# Fitting an antibody to a HigA antitoxin

The target is a bacterial HigA family protein, the antidote half of a toxin-antitoxin module. The site combines an acidic N-terminal stretch with a mostly helical surface, where charged side chains lie beside hydrophobic ones.

Target sequence: MDKELADIHPGEILFEDFLKPMNLSAYKLAKDTKIDPKRISDIVHGRRAISVDTALRFSQYFGNSAEFWLNIQNHFDLEQKKKELKKELKEIRRFIPIEKAS

Starting antibody Fv: VH: EVKLVESGGGLVKPGGSLKLSCAASGFTLGDYVMSWVRQTPEKRLEWVATIYQVEGAIYSLDSVKGRFTFFRDNARNTLYLQMSSLRSEDTAMYFCSRSSPGNRPVYWGQGTLVTVSS VL: DVLMTQTPLSLPVGLGDQASISCRSSQSLLTIFGYDKLEWYLQKPGQSPKLLIYKGSNRFSGVPDRFSGSGSGTDFTLKISRVEAEDLGVYYCFQSYTNLYTFGGGTKLEIK

The predicted pose of the binder on its target:
């Protein structure tokens, strides 16, 4: 099983893996991808999710897959929701298939 | 599952060449930061190079610049290290690692041994 | 280059004892986002290194709670509250604050 760092927002990955190593500013990223600079800043600071639109634009710009961006976002969202819904999920009983209805 | 397998190590004389491979499975290699790390006979860990997702974005030790070439073959899901002008100080176990997300190695291969000796 | 200095180089302990390993960096590893780019790894004999602690204090998945990391900026500590036989090996600190990543020199944890 792929073991990911569950508490790392996709914005940290954008900064640490893409912006910082290439000396690329959030402003230049926003300009070159035609995304509102406020949205890029919010993503980098962990306040905004990477949408499908943003994932496609980042994919075109950086050359990696849109699925990469969406997968790290989905993983983060899933792990946060597990924490939030812990009690509610315990109340849902596992479905048990019925062998025969007769 | 994420798996990395290095190969291509061996015994070579000073000034010689070797090509190391890192075969990746369980993930798309081009989507992640990849690295070469070596461990000397003294058990020191030394970061050799980082290969970022953006094509051409490669950072490496000054001591290997001009001698080591790093490239990725996305069709084969394999990372390569072409070594030339090898020196005795290049003797080490060479690991490849997936260093993303967040620029830290989480997955490592088993390593391949390079010995540079007359 | 960021110099990472680990002490001690060798740490003999009894099983069940507490162990403490220090790592000092030549510059601050604290980012403007409030986290430190400092990791701890354990390498057991014949194995590749395994991640224990990231961002100075966060335990990686599957790491027992007897491992704890502390510190910030330039000074970091890894503690093992009750050493077990499986904890023996070489511990390394690691920084990725700069683009030229560096490891500490290692600390060998061994039975006295």
């Amino acid at each position: 099983m792929d073991k990911e760092l569950a508490d790392i927002h996709p914005g940290e990955i954008l900064f640490e893996d893409f912006l910082k190593p290439m000396n690329l500013s959030a402003y230049k990223l926003a300009k070159d991808t035609k995304i509102d600079p406020k949205r890029i800043s919010d993503i980098v600071h962990g306040r905004r999710a990477i949408s499908v639109d943003t994932a496609l634009r980042f994919s075109q710009y950086f050359g990696n897959s849109a699925e990469f961006w969406l997968n790290i976002q989905n993983h983060f969202d899933l792990e946060q929701k597990k924490k939030e819904l812990k009690k509610e999920l315990k109340e849902i009983r596992r479905f048990i298939p019925i062998e025969k209805a007769s | 599952e994420v798996k990395l397998v290095e190969s291509g190590g061996g015994l070579v004389k000073p000034g010689g060449s070797l090509k190391l491979s890192c075969a990746a499975s369980g993930f798309t290699l081009g989507d992640y930061v990849m690295s070469w790390v070596r461990q000397t006979p003294e058990k020191r860990l030394e970061w050799v190079a980082t290969i970022y997702q953006v094509e051409g974005a490669i950072y490496s030790l000054d001591s290997v610049k001009g001698r080591f070439t790093f490239f990725r073959d996305n069709a084969r899901n394999t990372l390569y290290l072409q070594m030339s002008s090898l020196r005795s100080e290049d003797t080490a176990m060479y690991f490849c690692s997936r260093s993303s997300p967040g620029n830290r190695p989480v997955y490592w291969g088993q390593g391949t041994l390079v010995t540079v000796s007359s | 280059d960021v110099l990472m200095t680990q002490t001690p180089l060798s740490l003999p302990v009894g099983l069940g004892d507490q162990a403490s390993i220090s790592c000092r960096s030549s510059q601050s590893l604290l980012t403007i986002f409030g986290y430190d780019k400092l990791e701890w790894y354990l390498q057991k004999p014949g194995q590749s290194p395994k991640l224990l602690i990231y961002k100075g204090s966060n335990r990686f998945s599957g790491v027992p709670d007897r491992f704890s990391g502390s510190g910030s900026g330039t000074d970091f500590t890894l503690k093992i509250s009750r050493v077990e036989a499986e904890d023996l090996g070489v511990y390394y600190c690691f920084q990725s604050y700069t683009n030229l990543y560096t490891f500490g020199g290692g600390t060998k944890l061994e039975i006295k």

All structures and binding effects here are computed, and none has been tested experimentally. Heavy and light chain residues carry the prefixes H: and L:, while target residues have none. Numbering is sequential along each chain.

## The loops around E16, D17 and F18

What does G to L at position H:102 do to binding? This CDR-H3 glycine hydrogen bonds to D17 through its backbone. The mutant is predicted to fall short of the starting antibody, which remains the working design. Leucine keeps the bond and reaches I8, E12, I13 and E16, but L:Y35 loses its hold on E16, suggesting that the bulk disturbs neighboring contacts.

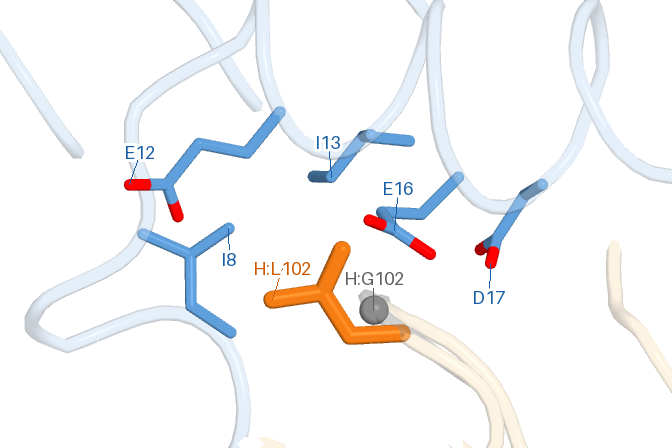
G to L at H:102, with the old residue gray, the new one orange and target residues I8, E12, I13, E16 and D17 blue. In every panel, a dashed line is a polar contact in that particular model; the text goes by what most predictions agree on, which may be fewer bonds.

Does the grip tighten with Q to K at position H:53 plus T to V at position L:31? The CDR-H2 glutamine rests on F18, and the CDR-L1 threonine grazes E16. Seemingly not; the modeled grip loosens. Valine finds F15, but lysine has no stable partner. A charge may suit the F18 area poorly, though either mutation could be responsible.

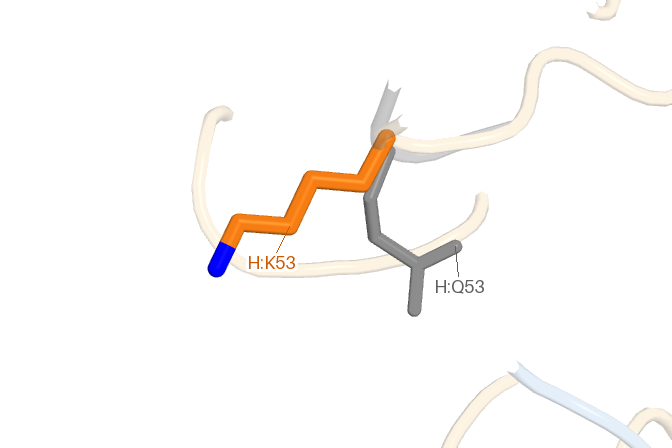
Q to K at H:53, with the earlier binder overlaid on the new pose and no target residue near enough to draw.

Does P to F at position H:101, where CDR-H3 meets I13, improve or worsen binding? Neither; the prediction is neutral, so proline stays. Phenylalanine touches L5, F68 and I72 as well as I13, and the contacts don't explain why this brings no gain.

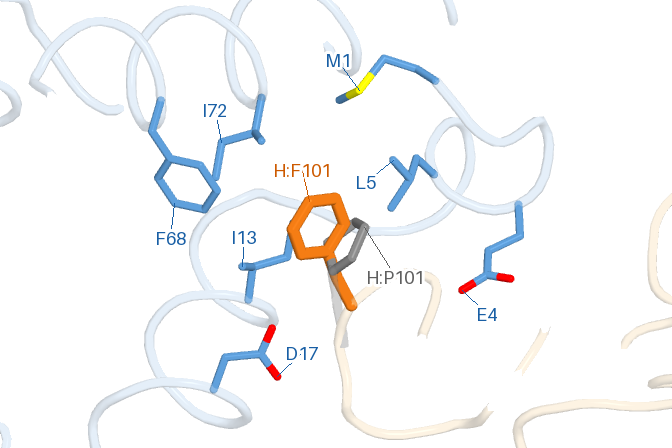
P to F at H:101, with target residues including L5, I13, F68 and I72.

Is it true that V to Y at position H:54 plus P to M at position H:101 strengthens binding? The valine nestles against F18, M22 and F62, and the proline against I13. No, predicted binding weakens. Tyrosine trades those partners for N64, and methionine shifts to E4. Lost hydrophobic contact is a likely cause, at either position or both.

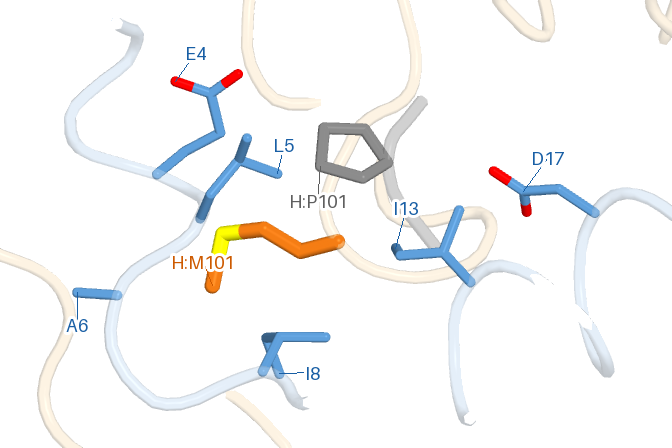
P to M at H:101, with target residues including E4 and I13.

What is the impact of D to E at position H:31 together with Y to H at position L:35? The CDR-H1 aspartate hydrogen bonds to S65 and touches F68, while the CDR-L1 tyrosine lies against E12 and bonds to E16. Computed binding strength increases, and both mutations enter the working design. Glutamate only brushes F68, and histidine hydrogen bonds to E12. The smaller ring may fit this acidic spot better, but neither mutation is tested alone.

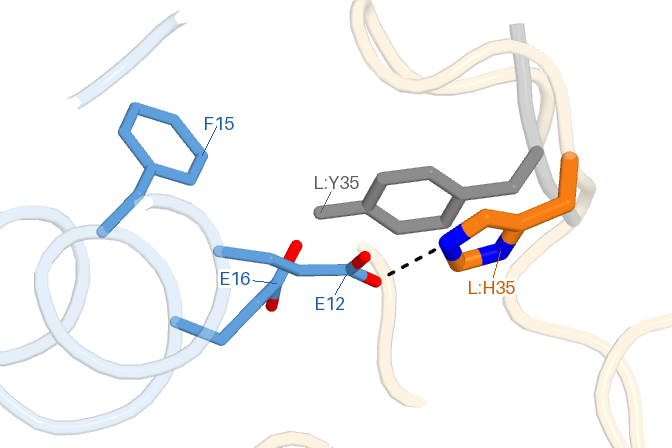
Y to H at L:35, beside target residues E12, F15 and E16.

On this new background, how does G to L at position H:102 compare with glycine and its backbone bond to D17? It falls short in predicted binding. Leucine again contacts I8, E12, I13 and E16, and this time the D17 bond disappears. Both attempts suggest that a large side chain fits here only at the expense of polar contacts.

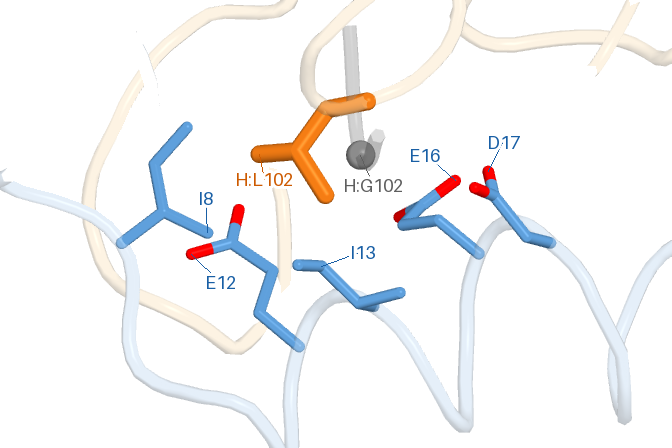
G to L at H:102, among target residues I8, E12, I13, E16 and D17.

Does Q to I at position H:53, replacing the glutamine on F18, give a tighter hold? In the model, yes, and the working design takes it. Isoleucine keeps F18 and adds N64 and F68. A branched hydrocarbon probably suits the two aromatic rings better than a polar or charged group.

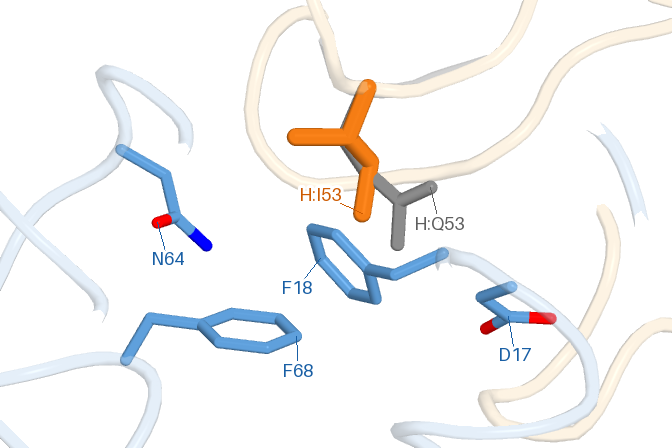
Q to I at H:53, with target residues D17, F18, N64 and F68.

## Along the target's N-terminal stretch

Is binding better or worse with S to D at position H:100 and K to T at position L:55? The CDR-H3 serine hydrogen bonds to D2, and the CDR-L2 lysine by now only skims D7 and E12. Neither, according to the prediction, and the pair is set aside. Threonine has no lasting contact. Aspartate touches L5 but sits near the negative D2, so repulsion may offset any gain.

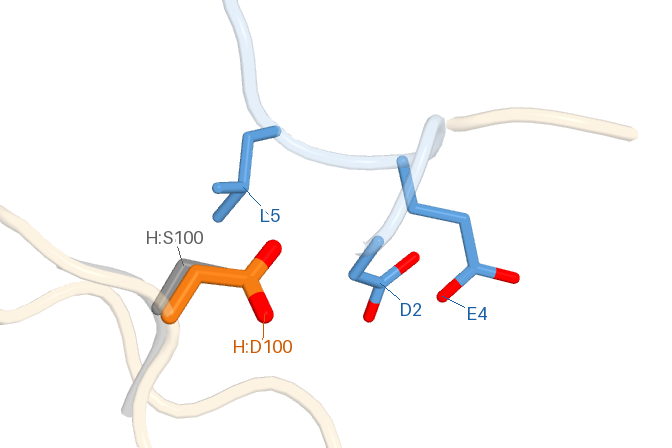
S to D at H:100, near target residues D2, E4 and L5.

Does Y to R at position H:107 strengthen binding? This CDR-H3 tyrosine makes only glancing contact with D2 and E4. No, computed binding is essentially unchanged, and tyrosine stays. Arginine forms a salt bridge with E4, which may be worth little on a loop likely to be mobile and exposed to water.

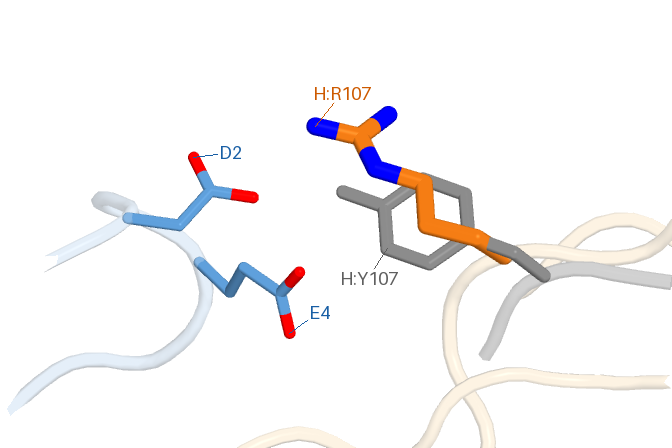
Y to R at H:107, near target residues D2 and E4.

What follows from Y to F at position L:54 plus N to V at position L:99? The framework tyrosine touches L5 and A6 and bonds to the A6 backbone, while the CDR-L3 asparagine bonds to the K20 backbone. Predicted binding strength is about the same, and neither is kept. Phenylalanine loses steady contact and valine leans on P21, so new packing may balance the lost hydrogen bonds.

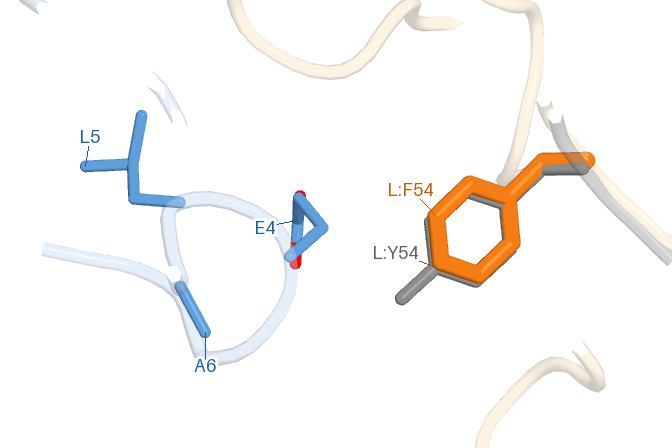
Y to F at L:54, with target residues E4, L5 and A6.

## Around K20, P21 and M22

How does V to Y at position H:54 fare alone, replacing the valine against F18, M22 and F62? Its predicted binding falls far short of the working design's. Tyrosine still reaches M22 and F62 but loses F18, as it does in the earlier double mutant. The long, polar-tipped ring is probably too large to sit where valine does.

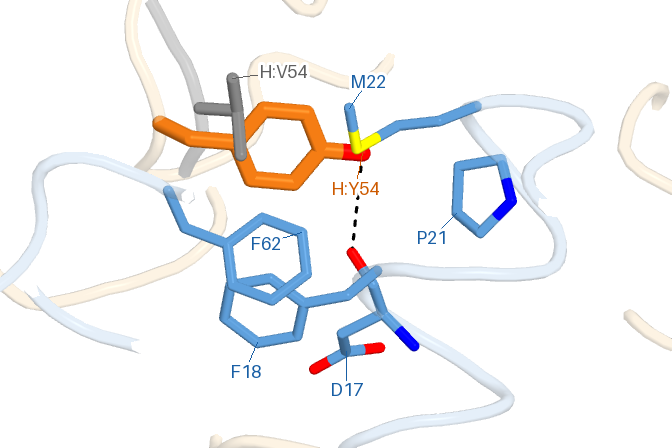
V to Y at H:54, with target residues including F18, M22 and F62.

Does the antibody hold tighter with P to G at position H:101 and N to L at position L:99? Proline currently touches M1 and I13, and asparagine bonds to the K20 backbone. Seemingly not; the modeled grip stays similar, and the working design stands. Glycine scarcely reaches L5 and I8, H:G102 loses its D17 bond, and leucine settles against K20 and P21. Gains and losses may cancel.

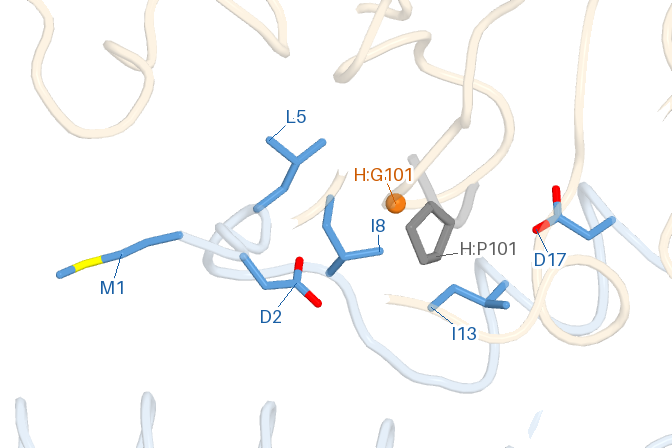
P to G at H:101, with target residues including M1, L5, I8 and I13.

Does Y to D at position L:97 help or hurt? This CDR-L3 residue uses its backbone to hydrogen bond to K20. It looks neutral in the prediction and is not adopted. Aspartate preserves the bond and adds a salt bridge to K20, but nearby E16 may repel it enough to erase the benefit.

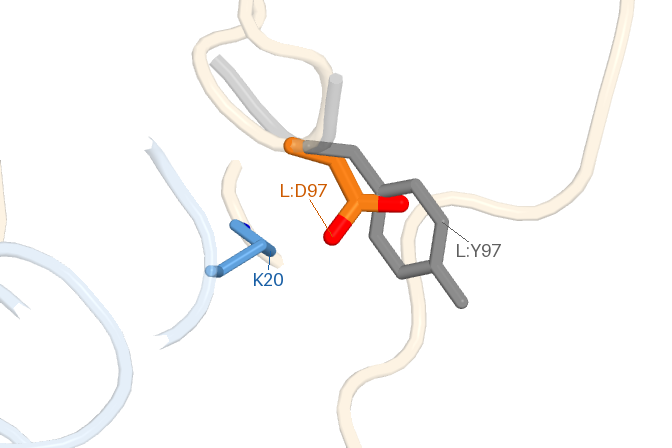
Y to D at L:97, beside target residue K20.

Is binding stronger with I to P at position H:53, where isoleucine spans F18, N64 and F68? No, it is predicted to weaken, so isoleucine stays. Proline retains only F18, probably because its short ring cannot reach as far. It may also constrain the loop.

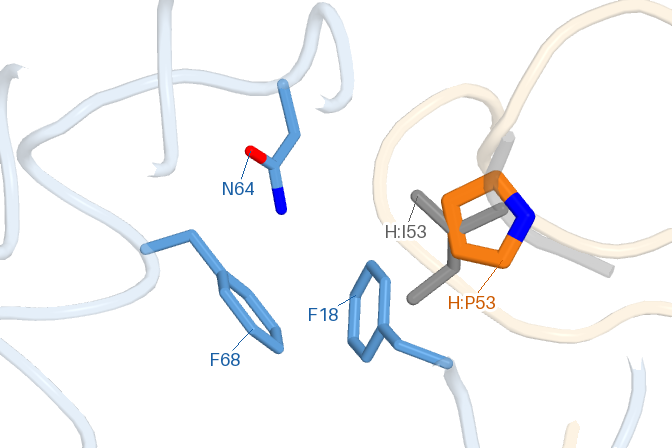
I to P at H:53, with target residues F18, N64 and F68.

What is the effect of A to V at position H:57, a CDR-H2 alanine touching M22? Computed binding strength rises, and valine joins the working design. It contacts both P21 and M22, so its extra methyl groups plausibly extend the hydrophobic fit without crowding.

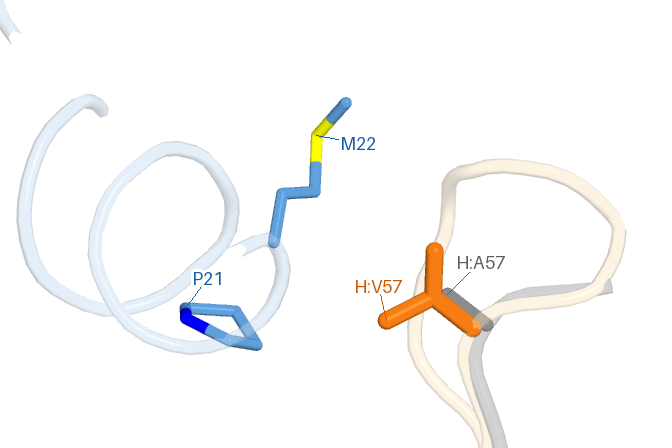
A to V at H:57, beside target residues P21 and M22.

## What this surface wants

The best design carries D to E at H:31, Q to I at H:53, A to V at H:57 and Y to H at L:35. It is predicted to bind far better than the start, with a confidently modeled interface.

Final sequence: VH: EVKLVESGGGLVKPGGSLKLSCAASGFTLGEYVMSWVRQTPEKRLEWVATIYIVEGVIYSLDSVKGRFTFFRDNARNTLYLQMSSLRSEDTAMYFCSRSSPGNRPVYWGQGTLVTVSS VL: DVLMTQTPLSLPVGLGDQASISCRSSQSLLTIFGHDKLEWYLQKPGQSPKLLIYKGSNRFSGVPDRFSGSGSGTDFTLKISRVEAEDLGVYYCFQSYTNLYTFGGGTKLEIK

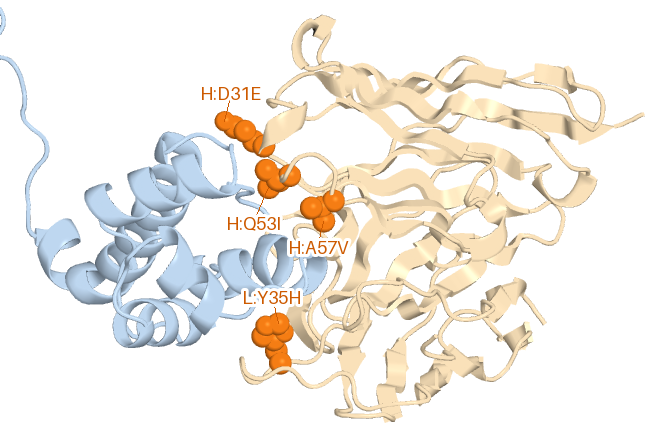
The final complex, with the target pale blue, the binder pale orange and side chains that differ from the start as orange spheres.

The predictions favor compact, branched hydrophobic side chains in CDR-H2. H:I53 covers F18 and F68, H:V54 meets F18, M22 and F62, and H:V57 joins H:Y52 and H:Y59 around P21. The charged residues nearby take polar partners: L:H35 for E12, L:K37 for E16, the H:G102 backbone for D17, and CDR-L3 backbone groups for K20. The histidine's predicted benefit is seen only together with H:E31.

The models argue against leucine at H:102, proline at H:53 and especially tyrosine at H:54. New salt bridges to E4 or K20 bring no clear predicted gain, and neither does a large ring at H:101. The favored binder keeps glycine beside D17 and fits modest hydrophobic side chains closely to the patch around F18 and M22.